Student: Which surface of the target does the binder cover?

Tutor: Mostly a helical face of a bacterial OmpA-like domain, plus neighbouring strand and loop residues. The binder is a nanobody. All structures and effects here come from prediction, and real binding may differ.

Student: Here are the sequences, each numbered consecutively, without antibody numbering.

Target: MQSTAALKNIAKFLNANPEKKYLIVGHTDNVGDFDANIKLSTDRANAIVNVLVNKYSVNAAQLKAYGVGSTSPVANNATDDGTAINRRVEIVEQ

Starting nanobody: EVQLVESGGGLVQAGGSLGLSCSASGLREPIIAMGWYRQAPGKQREFVARIYESGYIYYADTVKGRFTISRDNAKNTVYLQMNSLKPEDTAVYYCSSEEVLFDEYWGQGTLVTVSS

The two are predicted to dock like this:
Amino acid sequence: MQSTAALKNIAKFLNANPEKKYLIVGHTDNVGDFDANIKLSTDRANAIVNVLVNKYSVNAAQLKAYGVGSTSPVANNATDDGTAINRRVEIVEQ
Amino acid sequence: EVQLVESGGGLVQAGGSLGLSCSASGLREPIIAMGWYRQAPGKQREFVARIYESGYIYYADTVKGRFTISRDNAKNTVYLQMNSLKPEDTAVYYCSSEEVLFDEYWGQGTLVTVSS
């Protein structure tokens, strides 16, 4: 359960820094419909915020969720390794 | 341990219908999407349908208008209603689920055979 360990670590970090605010930003690779990827990344970011707040006791005021779809790749979408890297969530200090 | 169990596969004549279901158990984190893929003999696994937690639904062009995906969030169960079946729909159908931080799970598959 890699997701559970990551969420616990994120919550621990956020709760140790209660006065700081962060953006949860969802990203996709470029596979599939562009607008569907915007919605998917947005839904994922919102679900992450919801579970951090509701299950892991993070203060909702610390977090905002956004999805940017495939608009900000960090690796080559023409390769399997690159698309896997681009499917990610970033935590960005405001 | 996360387990996805498909059911509903079988033999059907062209033009007929089948309903597939898939139940997920052992989940620890929210699922962002569930879906169906299929693999015909000698072919690569291909996307069929996906349903997101928000209710957004996406279909492959080859099944639009014939297949309907739906989900029961309370039971972590996804369904695929397949109508107007064609011999080219013959494949092993796999259920998939994706957790919020990209962990992906697959079922063992259920065989659908469409005879002419």

How does Y52F/L101Y change affinity for the target?

Tutor: It probably lowers it sharply, and no reliable pose emerges. Binder Tyr52 lay against target Leu40, and binder Leu101 against target Ser3, Leu7 and Ile48. Tyrosine may be too bulky at 101, but either substitution could be responsible.

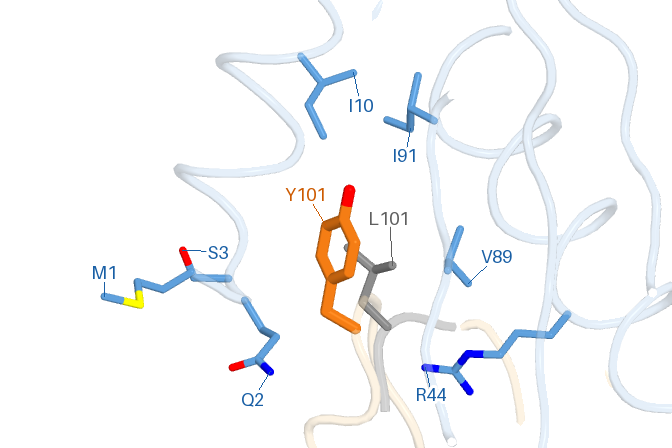
L101Y near target Ser3, Arg44 and Val89, with the old side chain gray, the new orange and target residues blue. Dashes in these pictures mark polar contacts in a single prediction; the text follows the consensus of the predictions, so the two can differ.

Student: Is E99D predicted to strengthen or weaken binding?

Tutor: To weaken it greatly. In CDR3, the shorter acid keeps its backbone hydrogen bond to target Arg44 but loses the bond to Ser3. The pose shifts, and CDR1 loses hydrogen bonds to target Thr4 and Lys55.

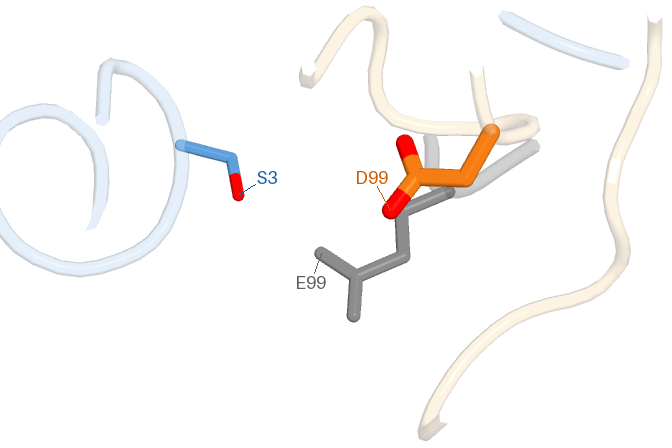
E99D beside target Ser3.

Student: So if I introduce G26E/Y52R, does binding go down?

Tutor: Yes, predicted binding drops steeply. Binder position 26 makes no lasting contact either way. Arg52 keeps target Leu40 and adds a hydrogen bond to Asn37, but the pose moves and those same CDR1 bonds disappear, perhaps outweighing the gain.

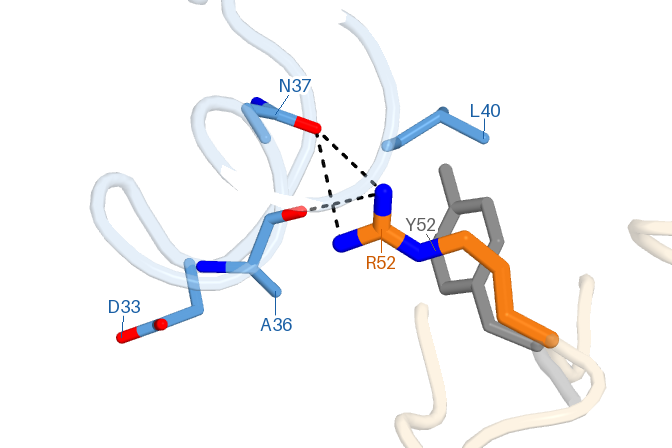
Y52R near target Asn37 and Leu40, with the old binder laid onto the new pose.

Student: What does P30I/F102G do to affinity?

Tutor: It probably lowers it. Binder Ile30 keeps proline's contact with target Val51 and adds a backbone hydrogen bond to Ser3. However, binder Phe102 rested on target Arg44, Arg87, Arg88 and Val89, which glycine cannot cover, and the pose shifts. The missing ring is a plausible cause.

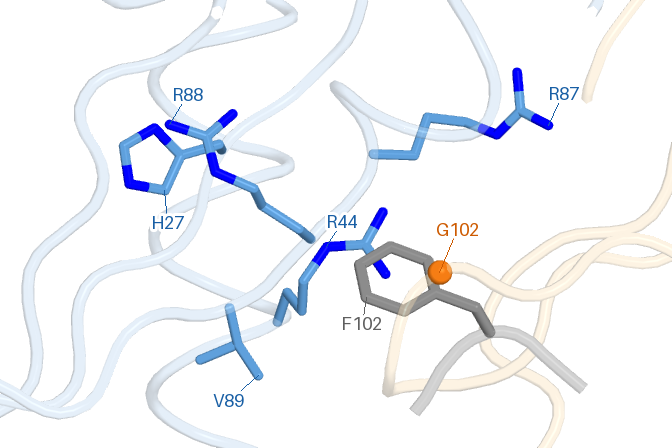
F102G near target Arg44, Arg87, Arg88 and Val89.

Student: Is V100W/F102W expected to strengthen or weaken binding?

Tutor: To weaken it severely, leaving the placement uncertain. Binder Val100 sat against target Ala47 and Ile48, and Phe102 against the arginines. One or both tryptophans may be too large.

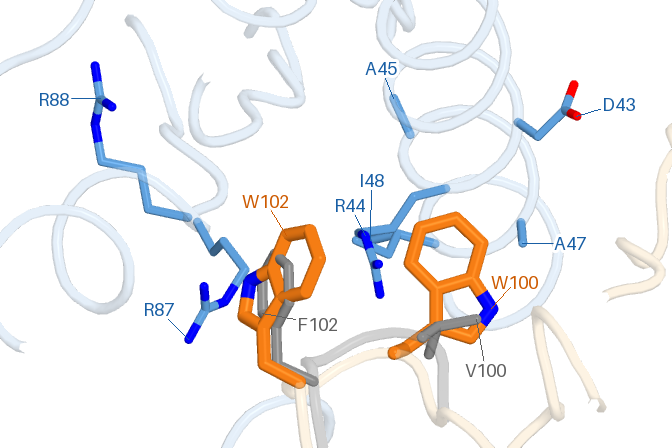
V100W/F102W laid onto the earlier pose, near target Arg44, Ala47, Ile48 and Arg87.

Student: If I introduce L101V/D103T, does binding fall?

Tutor: Yes, heavily in the prediction, again without a dependable pose. Binder Leu101 reached target Leu7 and Ile48, while Asp103 hydrogen-bonded to target Ser3. Both replacements branch close to the backbone and might fit poorly, but their effects cannot be separated.

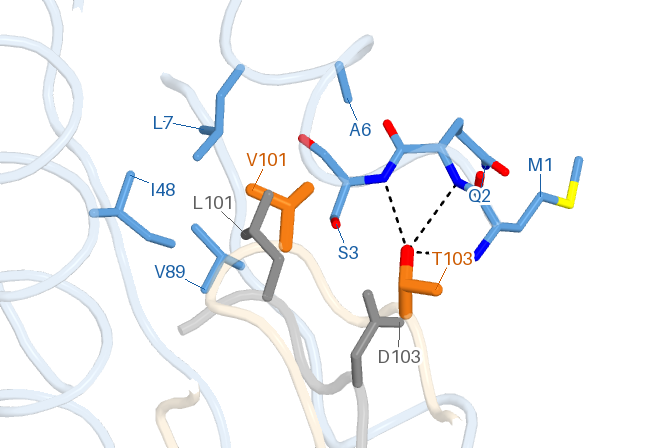
L101V/D103T near target Ser3, Leu7 and Ile48.

Student: How does I32F/S54N change affinity?

Tutor: It probably raises it, and this becomes the current lead. In CDR1, Phe32 keeps isoleucine's contacts with target Asp43 and Arg44 and also reaches Leu40. In CDR2, Asn54 hydrogen-bonds to target Asp43, as serine did. Broader nonpolar packing could explain the gain, though the pair shares the credit.

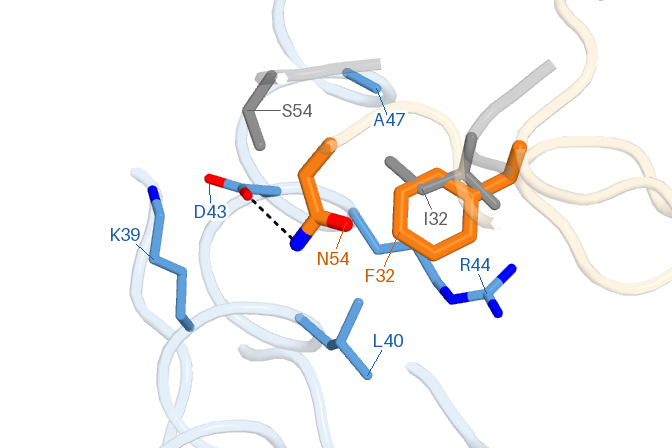
I32F/S54N near target Leu40, Asp43 and Arg44.

Student: Is E104D predicted to strengthen or weaken that lead's binding?

Tutor: To weaken it greatly. Neither acid at binder position 104 touches the target consistently. Binder Glu29 loses its packing against the target's Tyr56, but the contacts do not explain so large a drop.

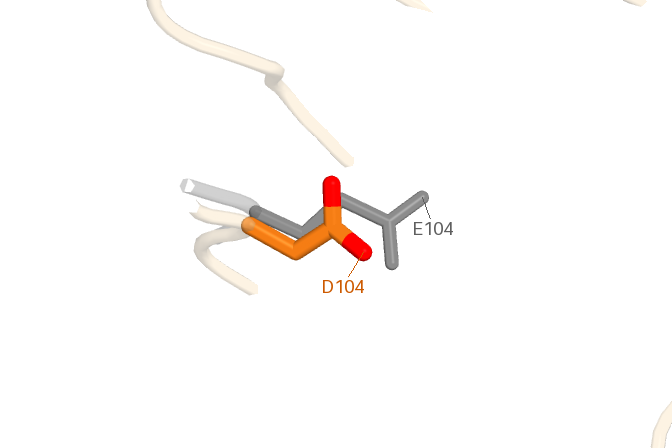
E104D, with no target residue close enough to draw.

Student: So with F102R, does binding go down?

Tutor: Yes, the predicted loss is large, and no convincing pose remains. The binder's neutral ring lay against the target's arginine cluster, where another positive charge would likely be repelled.

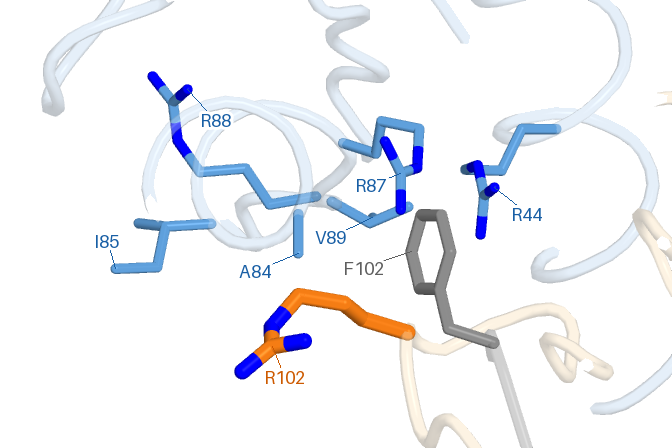
F102R near target Arg44, Arg87 and Arg88.

Student: How does V100I/D103E affect affinity?

Tutor: It probably leaves it unchanged, so the lead stays. Binder Ile100 extends valine's packing from target Ile48 to Ala47 and Val51. Binder Glu103 only grazes target Gln2 and Ser3, where aspartate made hydrogen bonds. A gain and a loss may cancel.

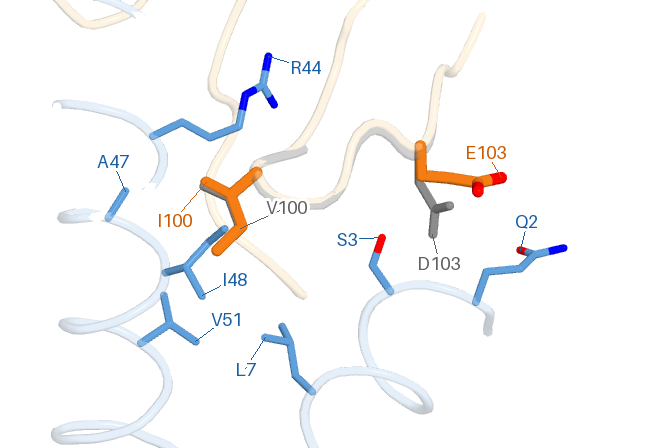
V100I/D103E near target Gln2, Ser3, Ala47, Ile48 and Val51.

Student: Is Y58M/L101A predicted to strengthen or weaken binding?

Tutor: Neither; predicted binding stays about the same, and neither substitution is kept. Binder Met58 packs against target Val31, whereas tyrosine only brushed a nearby stretch. Binder Ala101 gives up target Ile48 but keeps Ser3 and Leu7, adding a backbone hydrogen bond with Ser3. These gains may offset the lost packing.

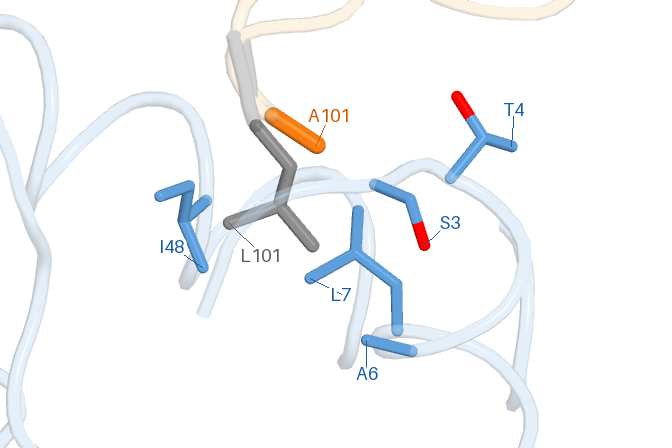
L101A near target Ser3, Leu7 and Ile48.

Student: If I introduce E99D/V100I, does binding drop?

Tutor: No, it is expected to rise, making this the current lead. Both binder positions keep their backbone hydrogen bonds to target Arg44, and Ile100 adds Ala47 to its Ile48 contact, although binder Glu29 loses its salt bridge to target Lys55. Unlike in the starting design, Glu99 had no bond to target Ser3 to lose, which may make aspartate tolerable here.

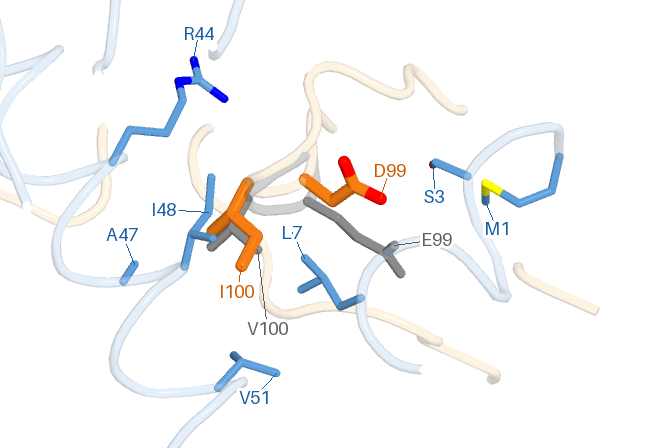
E99D/V100I near target Ser3, Arg44, Ala47 and Ile48.

Student: How does E104D change affinity in this lead?

Tutor: It probably lowers it. Binder position 104 still has no stable contact, and Glu29 even regains its salt bridge to target Lys55. The contacts leave this loss unexplained.

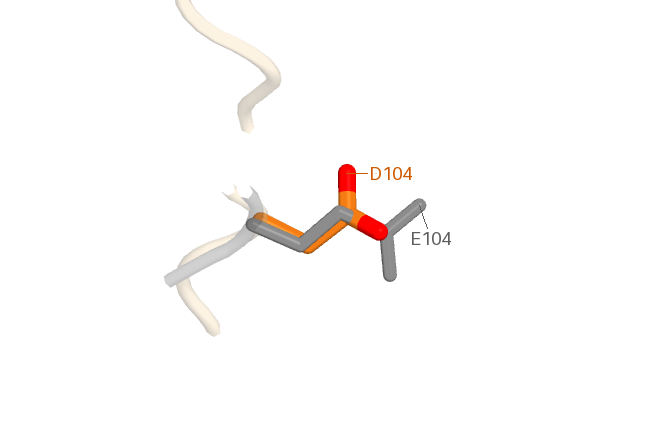
E104D, with no target residue near enough to show.

Student: Is P30L predicted to strengthen or weaken binding?

Tutor: To strengthen it, and the current lead takes it on. Binder Leu30 keeps target Val51 and also reaches Leu7, plausibly covering that nonpolar patch better than proline. The salt bridge from binder Glu29 to target Lys55 returns, and binder Asp99 and Asp103 gain hydrogen bonds to target Ser3.

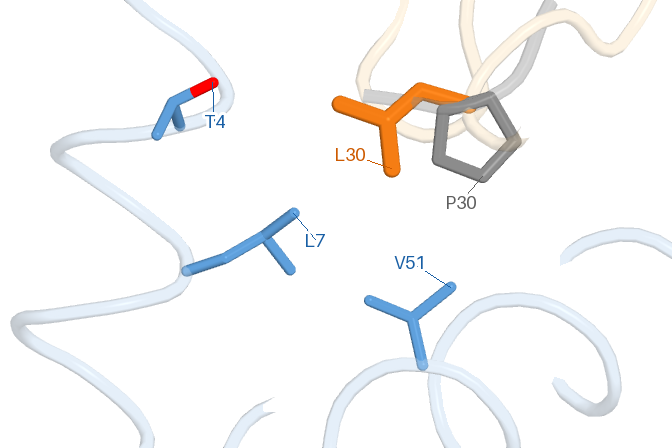
P30L near target Thr4, Leu7 and Val51.

Student: So if I introduce R28T/F102G, does binding go down?

Tutor: Yes, it drops in the prediction. Binder position 28 has no persistent contact before or after. Gly102 only skims target Arg44 and Arg87, where the ring packed, and binder Arg50 comes close to the like-charged Arg87. Both glycine variants suggest the ring matters, though neither isolates it.

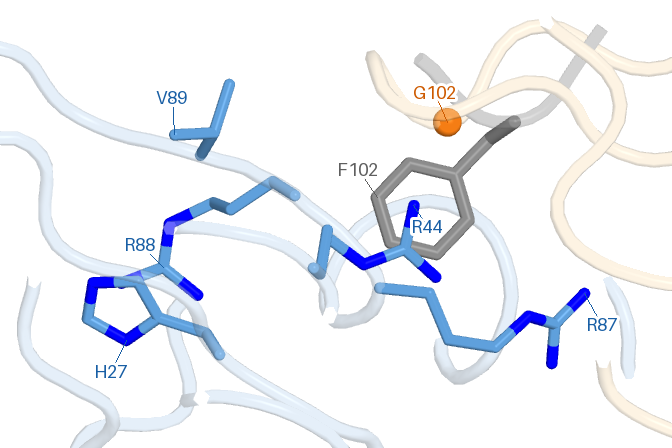
F102G beside target Arg44, Arg87 and Arg88.

Student: What does F32Y do to affinity?

Tutor: It probably lowers it. Binder Tyr32 keeps the ring's contacts and adds hydrogen bonds to the backbone of target Leu40 and Arg44, while binder Tyr56 loses its contact with Leu40. Burying a hydroxyl may cost more than those bonds repay.

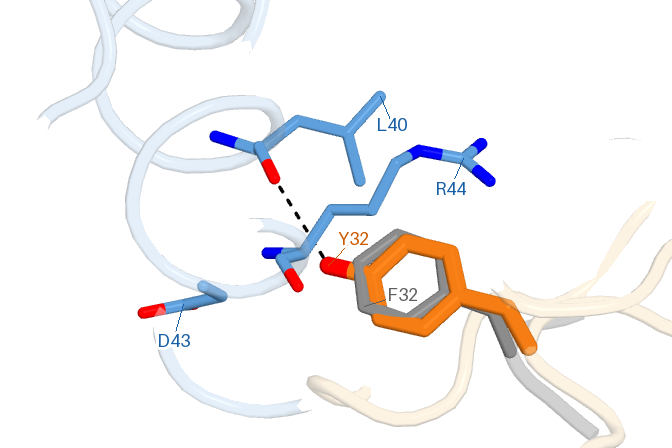
F32Y against target Leu40, Asp43 and Arg44.

Student: Which design comes out best overall?

Tutor: The one carrying P30L/I32F/S54N/E99D/V100I. It has a confidently modelled interface and far stronger predicted binding than the start.

Final nanobody: EVQLVESGGGLVQAGGSLGLSCSASGLRELIFAMGWYRQAPGKQREFVARIYENGYIYYADTVKGRFTISRDNAKNTVYLQMNSLKPEDTAVYYCSSEDILFDEYWGQGTLVTVSS

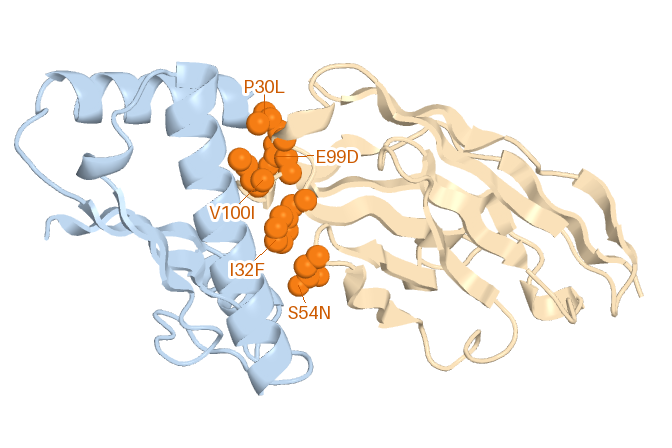
The final complex, with the target pale blue, the binder pale orange and side chains differing from the start as orange spheres.

Student: What does this target want from a binder?

Tutor: The predictions favor aliphatic side chains over target Leu7, Ala47, Ile48 and Val51, supplied by binder Leu30, Ile100 and Leu101, though alanine at 101 is tolerated alongside Met58. They favor phenylalanine at binder 32, against target Leu40, Asp43 and Arg44, and at 102, against the arginine cluster. Binder Tyr52 and Tyr56 add packing around target Leu40.

Polar partners surround that core. Binder Glu29 and Glu98 pair with target Lys55 and Arg44, binder Asn54 bonds to target Asp43, and binder Asp99 and Asp103 hold target Ser3. The binder's backbone at 99 and 100 also bonds to target Arg44.

In the binder, the predictions argue against arginine at 102, tyrosine at 32 and shortening Glu104. Less certainly, they disfavor glycine at 102 and larger aromatics at 100 to 102. An extra hydrogen bond does not guarantee a gain, and Asp99 is favored only alongside the other retained substitutions.